# Reading the interface of a minibinder for a FabA-like domain

One valine, near the start of a helix in the target, lay against four side chains of the starting binder. That target was a FabA-like domain protein from Prevotellaceae, and the binder was an 89-residue minibinder. Every structure and outcome here came from computation, and none was checked at the bench.

Target sequence: MKLLHSMFEISGDNIGGKAVSLSDETASHADFTLCFNPDHPIYQAHFPGKPITPGVCIVKVLGELLELKLGRRLELKEIKNLKFVSPISPIANARVDVRFRKIDVSEHVKVQGAITRGETVYTKFSLIFHE

Starting binder: GILETFPVPASPKAILEIIVRREGDKIRVEAYLYSAKTGKVLDSKEQTYDADDDDKHVAAQLRGVLALVYYDKAAGRFAMEWLLLDENV

The predicted pose of the binder on its target:
């Protein structure tokens, strides 16, 4: 199952150059701007009259974006930290920015970052994936 | 003791079971994926965290099933969300 082109679209990105970081000081990064689709069937179920992006979908979205950045298939291994600071409505918050501040691929794929828009923070994350 | 159990038919072939336990000052989240046909355990994972961390989110990926478990403060109970990632699970 893939959420790209069904639940969300990428309306902008900066994933140029490096797909790999080998040190703490040289960790690579990636930025994406997403637009959520309010007509996706999940929003009728979650929740009627009050569409909110499910947390499990946010985790899946982050994995899909990393797969695009790295050109690899990934499986979530561990959440080091995950905080849903504010809900993401596909209507009120249709456009959000995803920033991977640190992408480290030395052993597993370790990422840190946030989903924001302007001064609003929606999600903070530190995740570990394996190939 | 057991605080919550989530048995979910994740696909026609697989059942996801999440068990949330309180063990002293820790919360333990156990996840099992098993065959709907045979009852055999196909995959399992477990994680623990401090019970006073009421904002903790736990994710488990068991083959083609992704689950997220957390305490829903508004409802006063644990909640679980899941996605089927691979129909051949």
């Amino acid at each position: 199952m893939k959420l790209l082109h069904s639940m969300f679209e990428i309306s902008g990105d900066n994933i140029g150059g490096k797909a790999v970081s080998l040190s703490d000081e040289t960790a690579s990064h990636a930025d994406f701007t997403l637009c959520f689709n309010p007509d996706h069937p999940i929003y009728q179920a979650h929740f009627p009259g009050k569409p909110i992006t499910p947390g499990v979908c946010i985790v899946k979205v982050l994995g899909e974006l990393l797969e695009l950045k790295l050109g690899r298939r990934l499986e979530l291994k561990e959440i080091k930290n995950l905080k849903f600071v504010s809900p993401i409505s596909p209507i009120a918050n249709a456009r959000v920015d995803v920033r991977f501040r640190k992408i480290d691929v030395s052993e597993h794929v370790k990422v840190q970052g946030a989903i924001t828009r302007g001064e609003t923070v929606y999600t903070k994350f530190s995740l570990i994936f394996h190939e | 003791g057991i605080l919550e159990t989530f048995p979910v038919p994740a696909s026609p072939k697989a059942i996801l079971e999440i068990i949330v336990r309180r063990e002293g000052d820790k919360i333990r989240v156990e996840a099992y994926l098993y065959s709907a046909k045979t009852g055999k355990v196909l995959d399992s994972k477990e994680q623990t965290y401090d019970a006073d961390d009421d904002d903790k989110h736990v994710a488990a990926q068991l083959r083609g099933v992704l689950a997220l478990v957390y305490y829903d403060k508004a409802a006063g109970r644990f909640a679980m969300e899941w996605l089927l990632l691979d129909e051949n699970v």

The valine was the target's Val56, and the binder met it with Leu66, Leu68, Glu81 and Leu83. Binder Glu81 also hydrogen-bonded to the backbone of target Gly55 and Val56. Nearby, binder His57, Ala59 and Gln61 lay along the target's strands. Each round altered the best design so far, called the reference.

## Round 1

With p.Glu81Pro/p.Leu83Ile, predicted affinity fell sharply. No reliable pose emerged. Proline could not reproduce the glutamate's hydrogen bonds to target Gly55 and Val56, and it fits poorly in a strand. Isoleucine also reshaped a side chain that had rested on target Met1, Val56, Cys57 and Lys60. Either could have contributed.

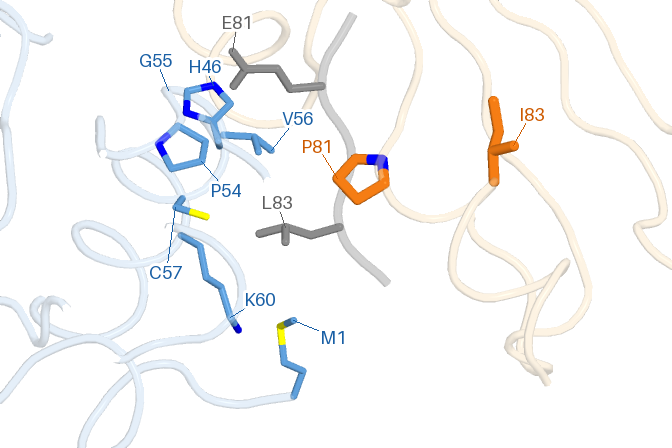
Binder p.Glu81Pro/p.Leu83Ile is overlaid on the earlier pose, with old side chains gray, new ones orange and target residues, including Gly55, Val56 and Cys57, blue. Here and below, any dashes link polar atoms that lie close in one sampled model; some don't hold up in repeat predictions, and the text doesn't count them.

## Round 2

The variant p.Leu66Phe/p.Leu83Val/p.Leu84Val ranked far worse. The model could not place it with confidence. Binder Leu66 had covered target Val56, Val59 and Lys60, while Leu84 only grazed target Met1. A larger side chain at 66 and a shorter one at 83 may have spoiled the fit around the helix.

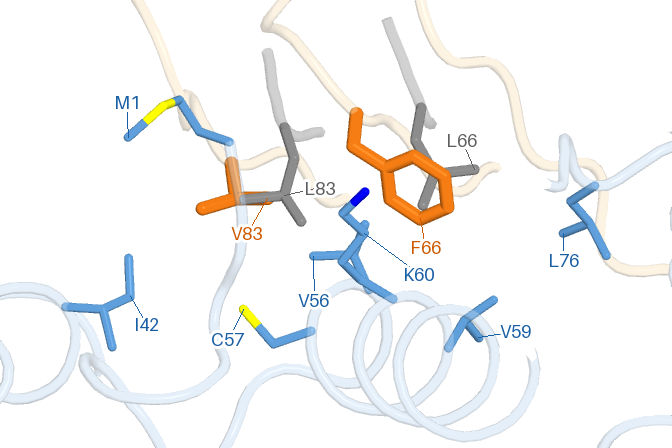
Binder p.Leu66Phe/p.Leu83Val appears beside target Val56, Cys57, Val59 and Lys60.

## Round 3

For p.Leu66Phe/p.Leu68Ile/p.Leu83Val, the modelled interaction became much weaker. The pose was again uncertain. Binder Leu68 had sat against target Gly55, Val56 and Phe84, so three leucines around Val56 changed together. All remained hydrophobic, which suggested that shape mattered too.

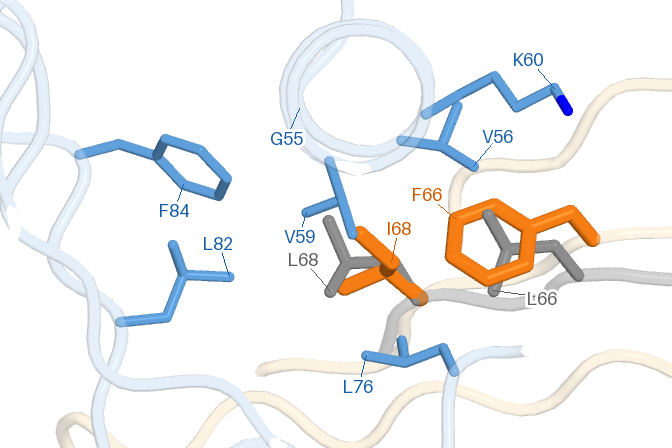
Binder p.Leu66Phe/p.Leu68Ile is drawn with target Gly55, Val56, Val59 and Phe84.

## Round 4

Predicted affinity rose with p.Lys37Arg/p.Glu46Ser/p.Val89Ile. None of these positions touched the target consistently, before or after, so the contacts did not explain the gain. All three substitutions entered the reference.

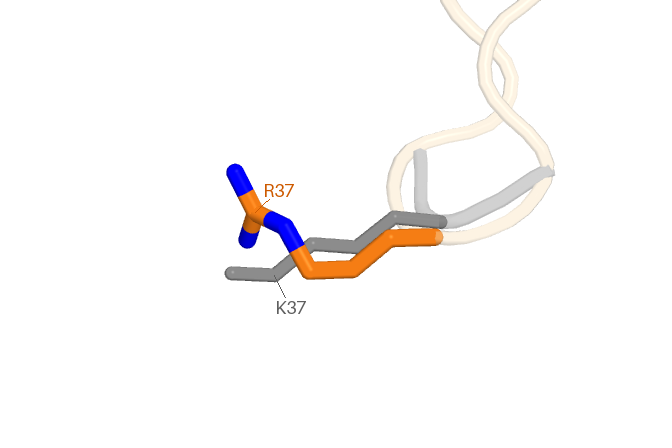
Binder p.Lys37Arg is shown, with no target residue close enough to draw.

## Round 5

The predicted effect of p.Glu81Gln/p.Leu83Pro/p.Leu85Ser was strongly negative. No dependable complex was found. Glutamine kept the hydrogen-bonding capacity of position 81, but proline removed a leucine from target Val56, Cys57 and Lys60 and could have distorted the binder's strand. Serine replaced Leu85, which had leaned on target Lys60 and paired its backbone with target Met1. The individual costs could not be separated.

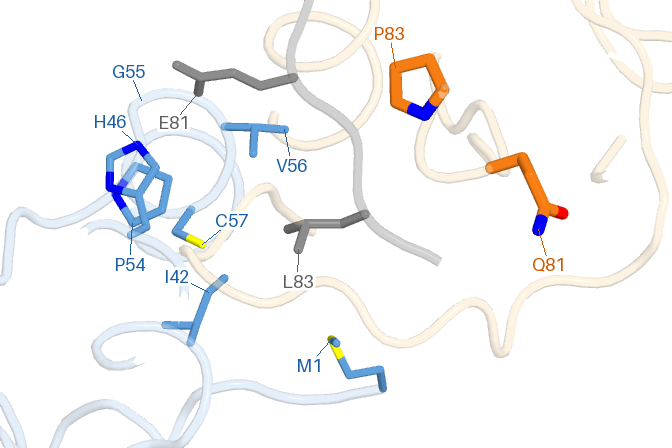
Binder p.Glu81Gln/p.Leu83Pro is superimposed on the earlier pose near target Gly55, Val56 and Cys57.

## Round 6

The pair p.Asp43Glu/p.Gln47Lys ranked worse. Binder Lys47 formed a salt bridge with target Glu78, which the glutamine had only brushed. However, position 43, previously without lasting contact, now brought a negative charge close to target Glu75. That repulsion may have outweighed the bridge, since exposed ion pairs often contribute little.

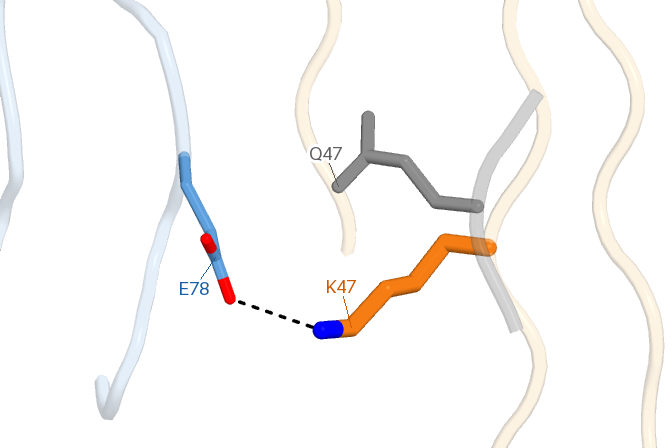
Binder p.Gln47Lys is shown with target Glu78.

## Round 7

A steep fall in predicted affinity followed p.Val58Ile/p.Glu81Arg. The binder had no convincing placement. Its Val58 had scarcely reached target Ile79, making position 81 the likelier cause. Backbone NH groups at the start of a helix, such as those of target Gly55 and Val56, welcome a hydrogen-bond acceptor, and arginine's side chain offers only donors.

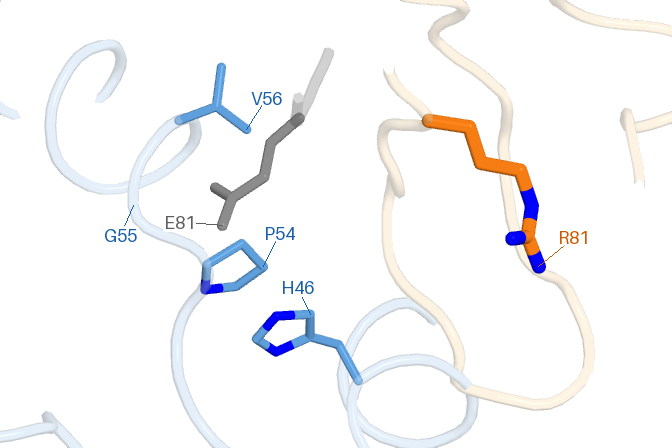
Binder p.Glu81Arg is laid over the earlier pose beside target His46, Pro54, Gly55 and Val56.

## Round 8

With p.Glu81Leu/p.Leu83Pro, the design ranked far below the reference. Its pose was unresolved. Leucine at 81 might still have covered target Val56, but it could not hydrogen-bond to the backbone there. Proline again took away the packing of binder Leu83, so polar and nonpolar contacts were both at stake.

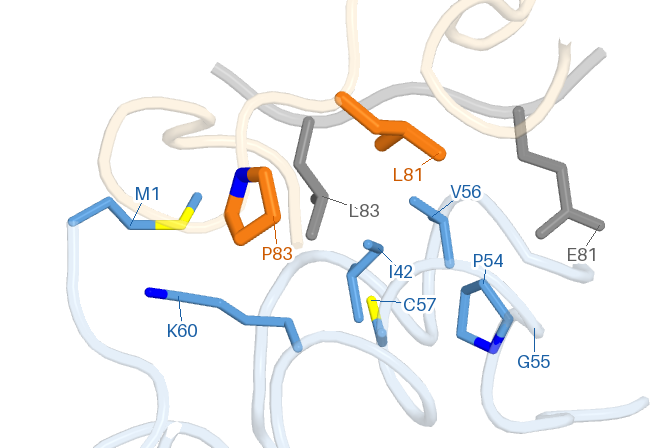
Binder p.Glu81Leu/p.Leu83Pro is placed on the earlier pose near target Gly55, Val56, Cys57 and Lys60.

## Round 9

The modelled interaction weakened greatly with p.Gln61Arg/p.Met80Gln. No trustworthy arrangement remained. Binder Gln61 had rested on target Glu75 and hydrogen-bonded to the backbone of target Leu76. Arginine might seem a good partner for Glu75, but its length may not have suited that backbone bond. Binder Met80 had no regular target contact, though replacing it could have affected the fold.

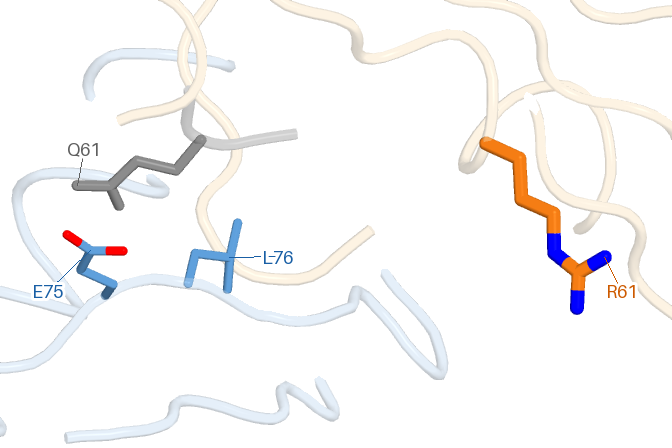
Binder p.Gln61Arg is overlaid on the earlier pose with target Glu75 and Leu76.

## Round 10

The predicted effect of p.Ala59Gly/p.Glu87Pro was positive. Binder Ala59 had packed against target Ile79, whereas glycine only skimmed Ile79 and Leu76. Meanwhile, binder Gln61 and Leu66 both gained packing against target Leu76, so losing a methyl group may have let the surfaces settle together. Position 87 stayed clear of the target, although proline could have stiffened its loop. Both substitutions were carried forward.

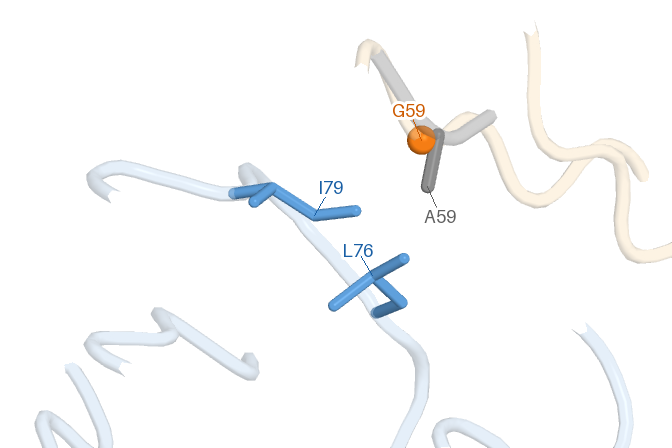
Binder p.Ala59Gly is drawn beside target Leu76 and Ile79.

## Round 11

Predicted affinity dropped heavily with p.His57Gln/p.Leu66Glu. The model settled on no clear pose. In the reference, binder His57 hydrogen-bonded to the backbone of target Leu82 and lay against Leu82 and Phe84. Binder Leu66 covered target Val56, Lys60 and Leu76. Losing the ring and putting a charge into a largely nonpolar patch were both plausible causes.

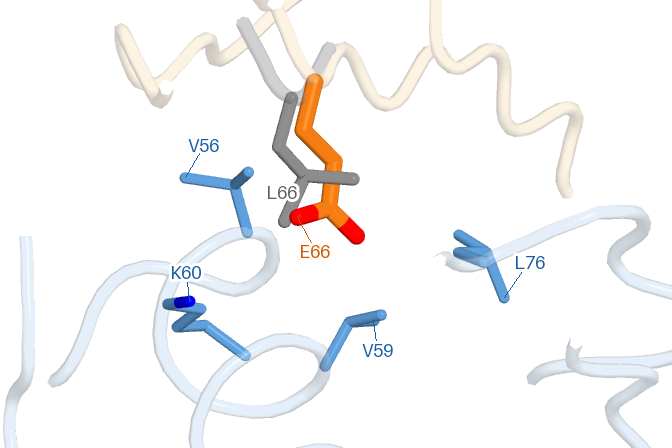
Binder p.Leu66Glu appears with target Val56, Val59, Lys60 and Leu76.

## Round 12

The combination p.Lys56Val/p.His57Met/p.Leu66Glu ranked much worse. Here the contacts were rearranged. Binder position 56 lost its hydrogen bond to the backbone of target Ile79, and binder Met57 moved to target His40 and Ile42. Binder Glu66 packed on target Pro54 and bonded to the backbone of Gly55, while binder Gln61 lost its hold on target Leu76. The new contacts apparently could not replace the old.

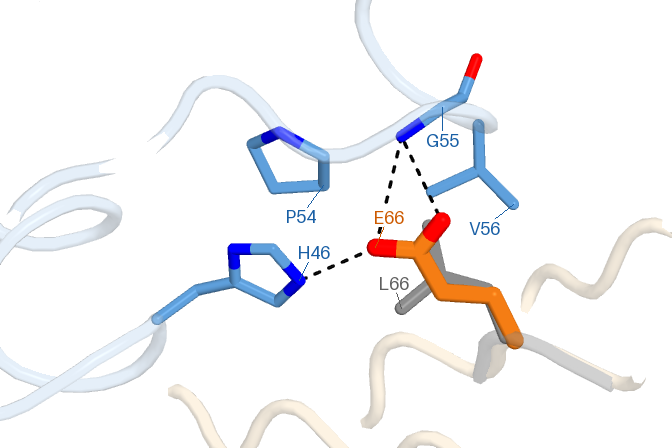
Binder p.Leu66Glu is shown near target His46, Pro54, Gly55 and Val56, with the old binder laid onto the new pose.

## Round 13

For p.Gln61Arg/p.Glu81Val/p.Leu83Ile, the predicted effect was severely negative. The placement was unreliable. Valine at 81 could not bond to the backbone of target Gly55 and Val56, and arginine replaced the glutamine that held target Leu76. Two polar anchors were thus disturbed, along with the packing at binder position 83.

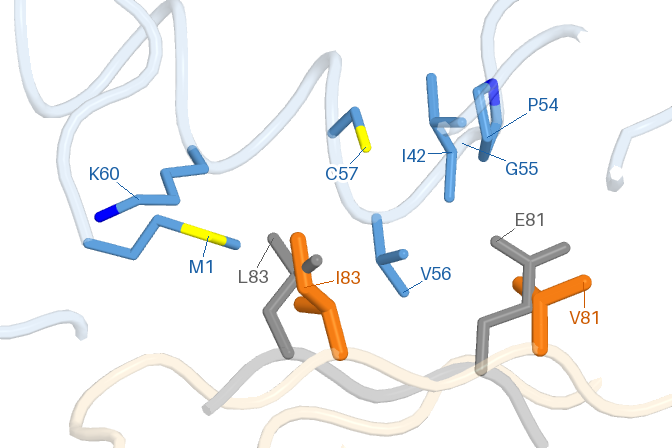
Binder p.Glu81Val/p.Leu83Ile is drawn with target Gly55, Val56, Cys57 and Lys60.

## Round 14

The modelled interaction was far weaker with p.His57Asp/p.Gln61Tyr. No pose could be trusted. Aspartate put a charge where histidine had met target Leu82 and Phe84, and tyrosine put a bulky ring where glutamine had reached the backbone of target Leu76. Both changes probably suited the target's strands poorly.

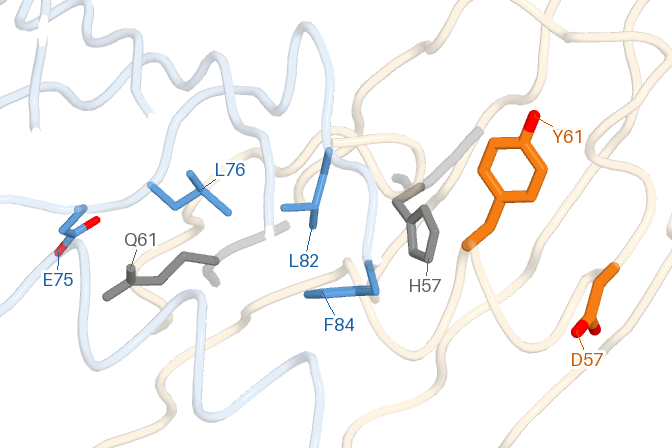
Binder p.His57Asp/p.Gln61Tyr is superimposed on the earlier pose with target Glu75, Leu76, Leu82 and Phe84.

## Round 15

With p.Leu68Tyr/p.Leu84Ile/p.Leu85Met, predicted affinity fell a long way. Binder Tyr68 kept the leucine's partners and added target Ile79, while positions 84 and 85 retained their contacts. Binder Gln61, however, lost its packing and side-chain bond to target Leu76, pairing with it backbone to backbone instead. The larger ring may have nudged the binder out of its close fit.

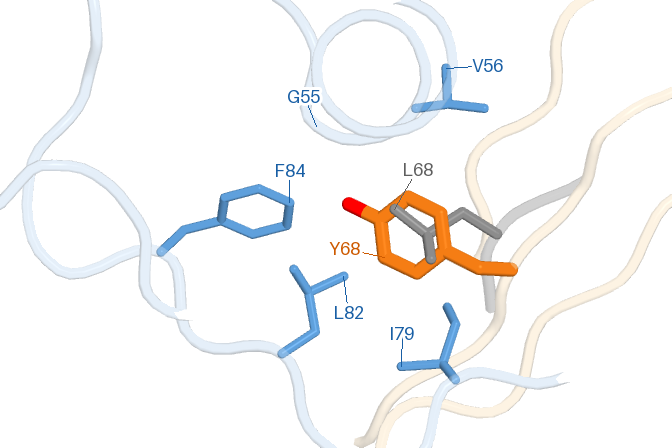
Binder p.Leu68Tyr is shown among target Gly55, Val56, Ile79, Leu82 and Phe84.

## Round 16

The design with p.His57Arg/p.Val58Phe ranked worse. Binder Arg57 still touched target Leu82 but lost the hydrogen bond and the contact with Phe84, and binder Phe58 only grazed target Ile79. Binder Lys56 lost its bond to Ile79, and Gln61 again traded its side-chain hold on target Leu76 for a backbone pairing. New packing of binder Asp55 on target Lys83, and of binder Leu83 on target Met1, apparently did not compensate.

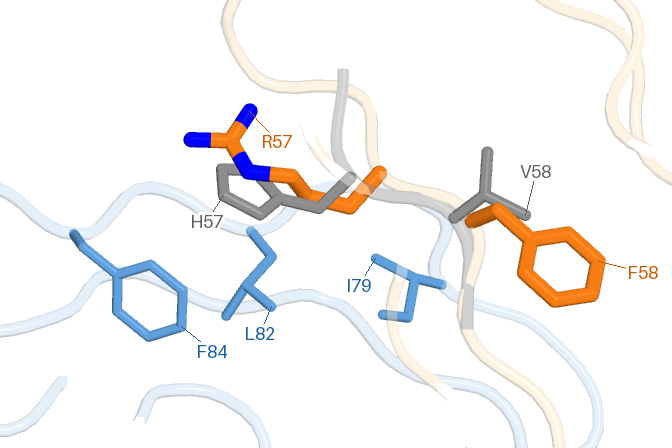
Binder p.His57Arg/p.Val58Phe appears beside target Ile79, Leu82 and Phe84.

## Round 17

The modelled interaction grew stronger with p.Tyr70Trp/p.Glu81Gln. Binder Gln81 kept the backbone bonds to target Gly55 and Val56 and the packing on Val56, then added a hydrogen bond to target His46 and packing on Pro54. An amide can both accept and donate hydrogen bonds, and it costs less to bury than a charge. Position 70 made no sustained target contact with either ring, though tryptophan may have helped indirectly. Both substitutions were kept. In hindsight, the loss in round 5 probably arose at position 83 or 85.

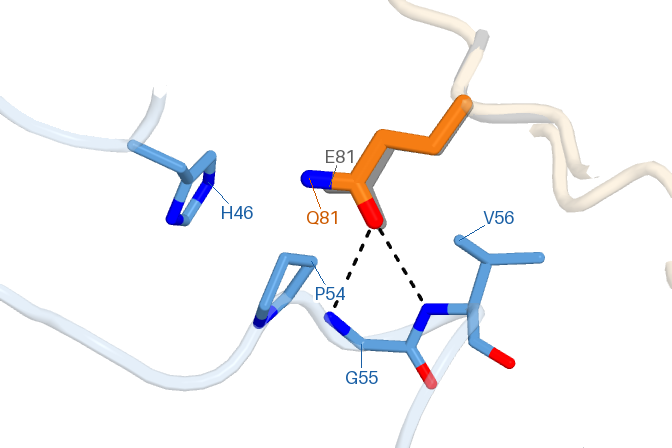
Binder p.Glu81Gln is drawn with target His46, Pro54, Gly55 and Val56.

## What this target wants

The best design came from round 17 and carried p.Lys37Arg/p.Glu46Ser/p.Ala59Gly/p.Tyr70Trp/p.Glu81Gln/p.Val89Ile together with p.Glu87Pro. It ranked far better than the start, with a confidently predicted interface.

Final binder: GILETFPVPASPKAILEIIVRREGDKIRVEAYLYSARTGKVLDSKSQTYDADDDDKHVGAQLRGVLALVWYDKAAGRFAMQWLLLDPNI

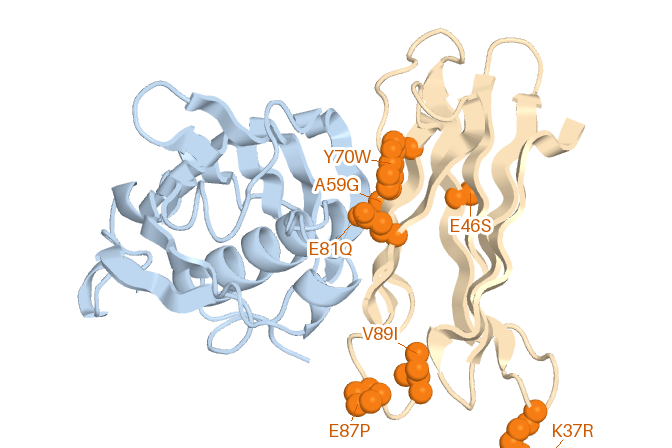
The final complex shows the target in pale blue and the binder in pale orange, with side chains that differ from the start as orange spheres.

The predictions favored leucines at binder positions 66, 68 and 83 around target Val56, and a polar acceptor at 81 for the backbone of target Gly55 and Val56. Glutamine, which also reached target His46, filled that role in the best design. Along the target's strands, they favored binder Lys56, His57 and Gln61, bonded to the backbones of Ile79, Leu82 and Leu76 respectively, with a small residue at binder position 59. Binder Leu85 completed the interface at target Met1 and Lys60.

Substitutions came in groups, so advice on any single position remains an inference. The predictions disfavored designs with larger rings or charges among the central leucines, proline in the strand holding 81 and 83, a side chain at 81 unable to accept hydrogen bonds, replacements for His57 or Gln61, or an added acid near target Glu75.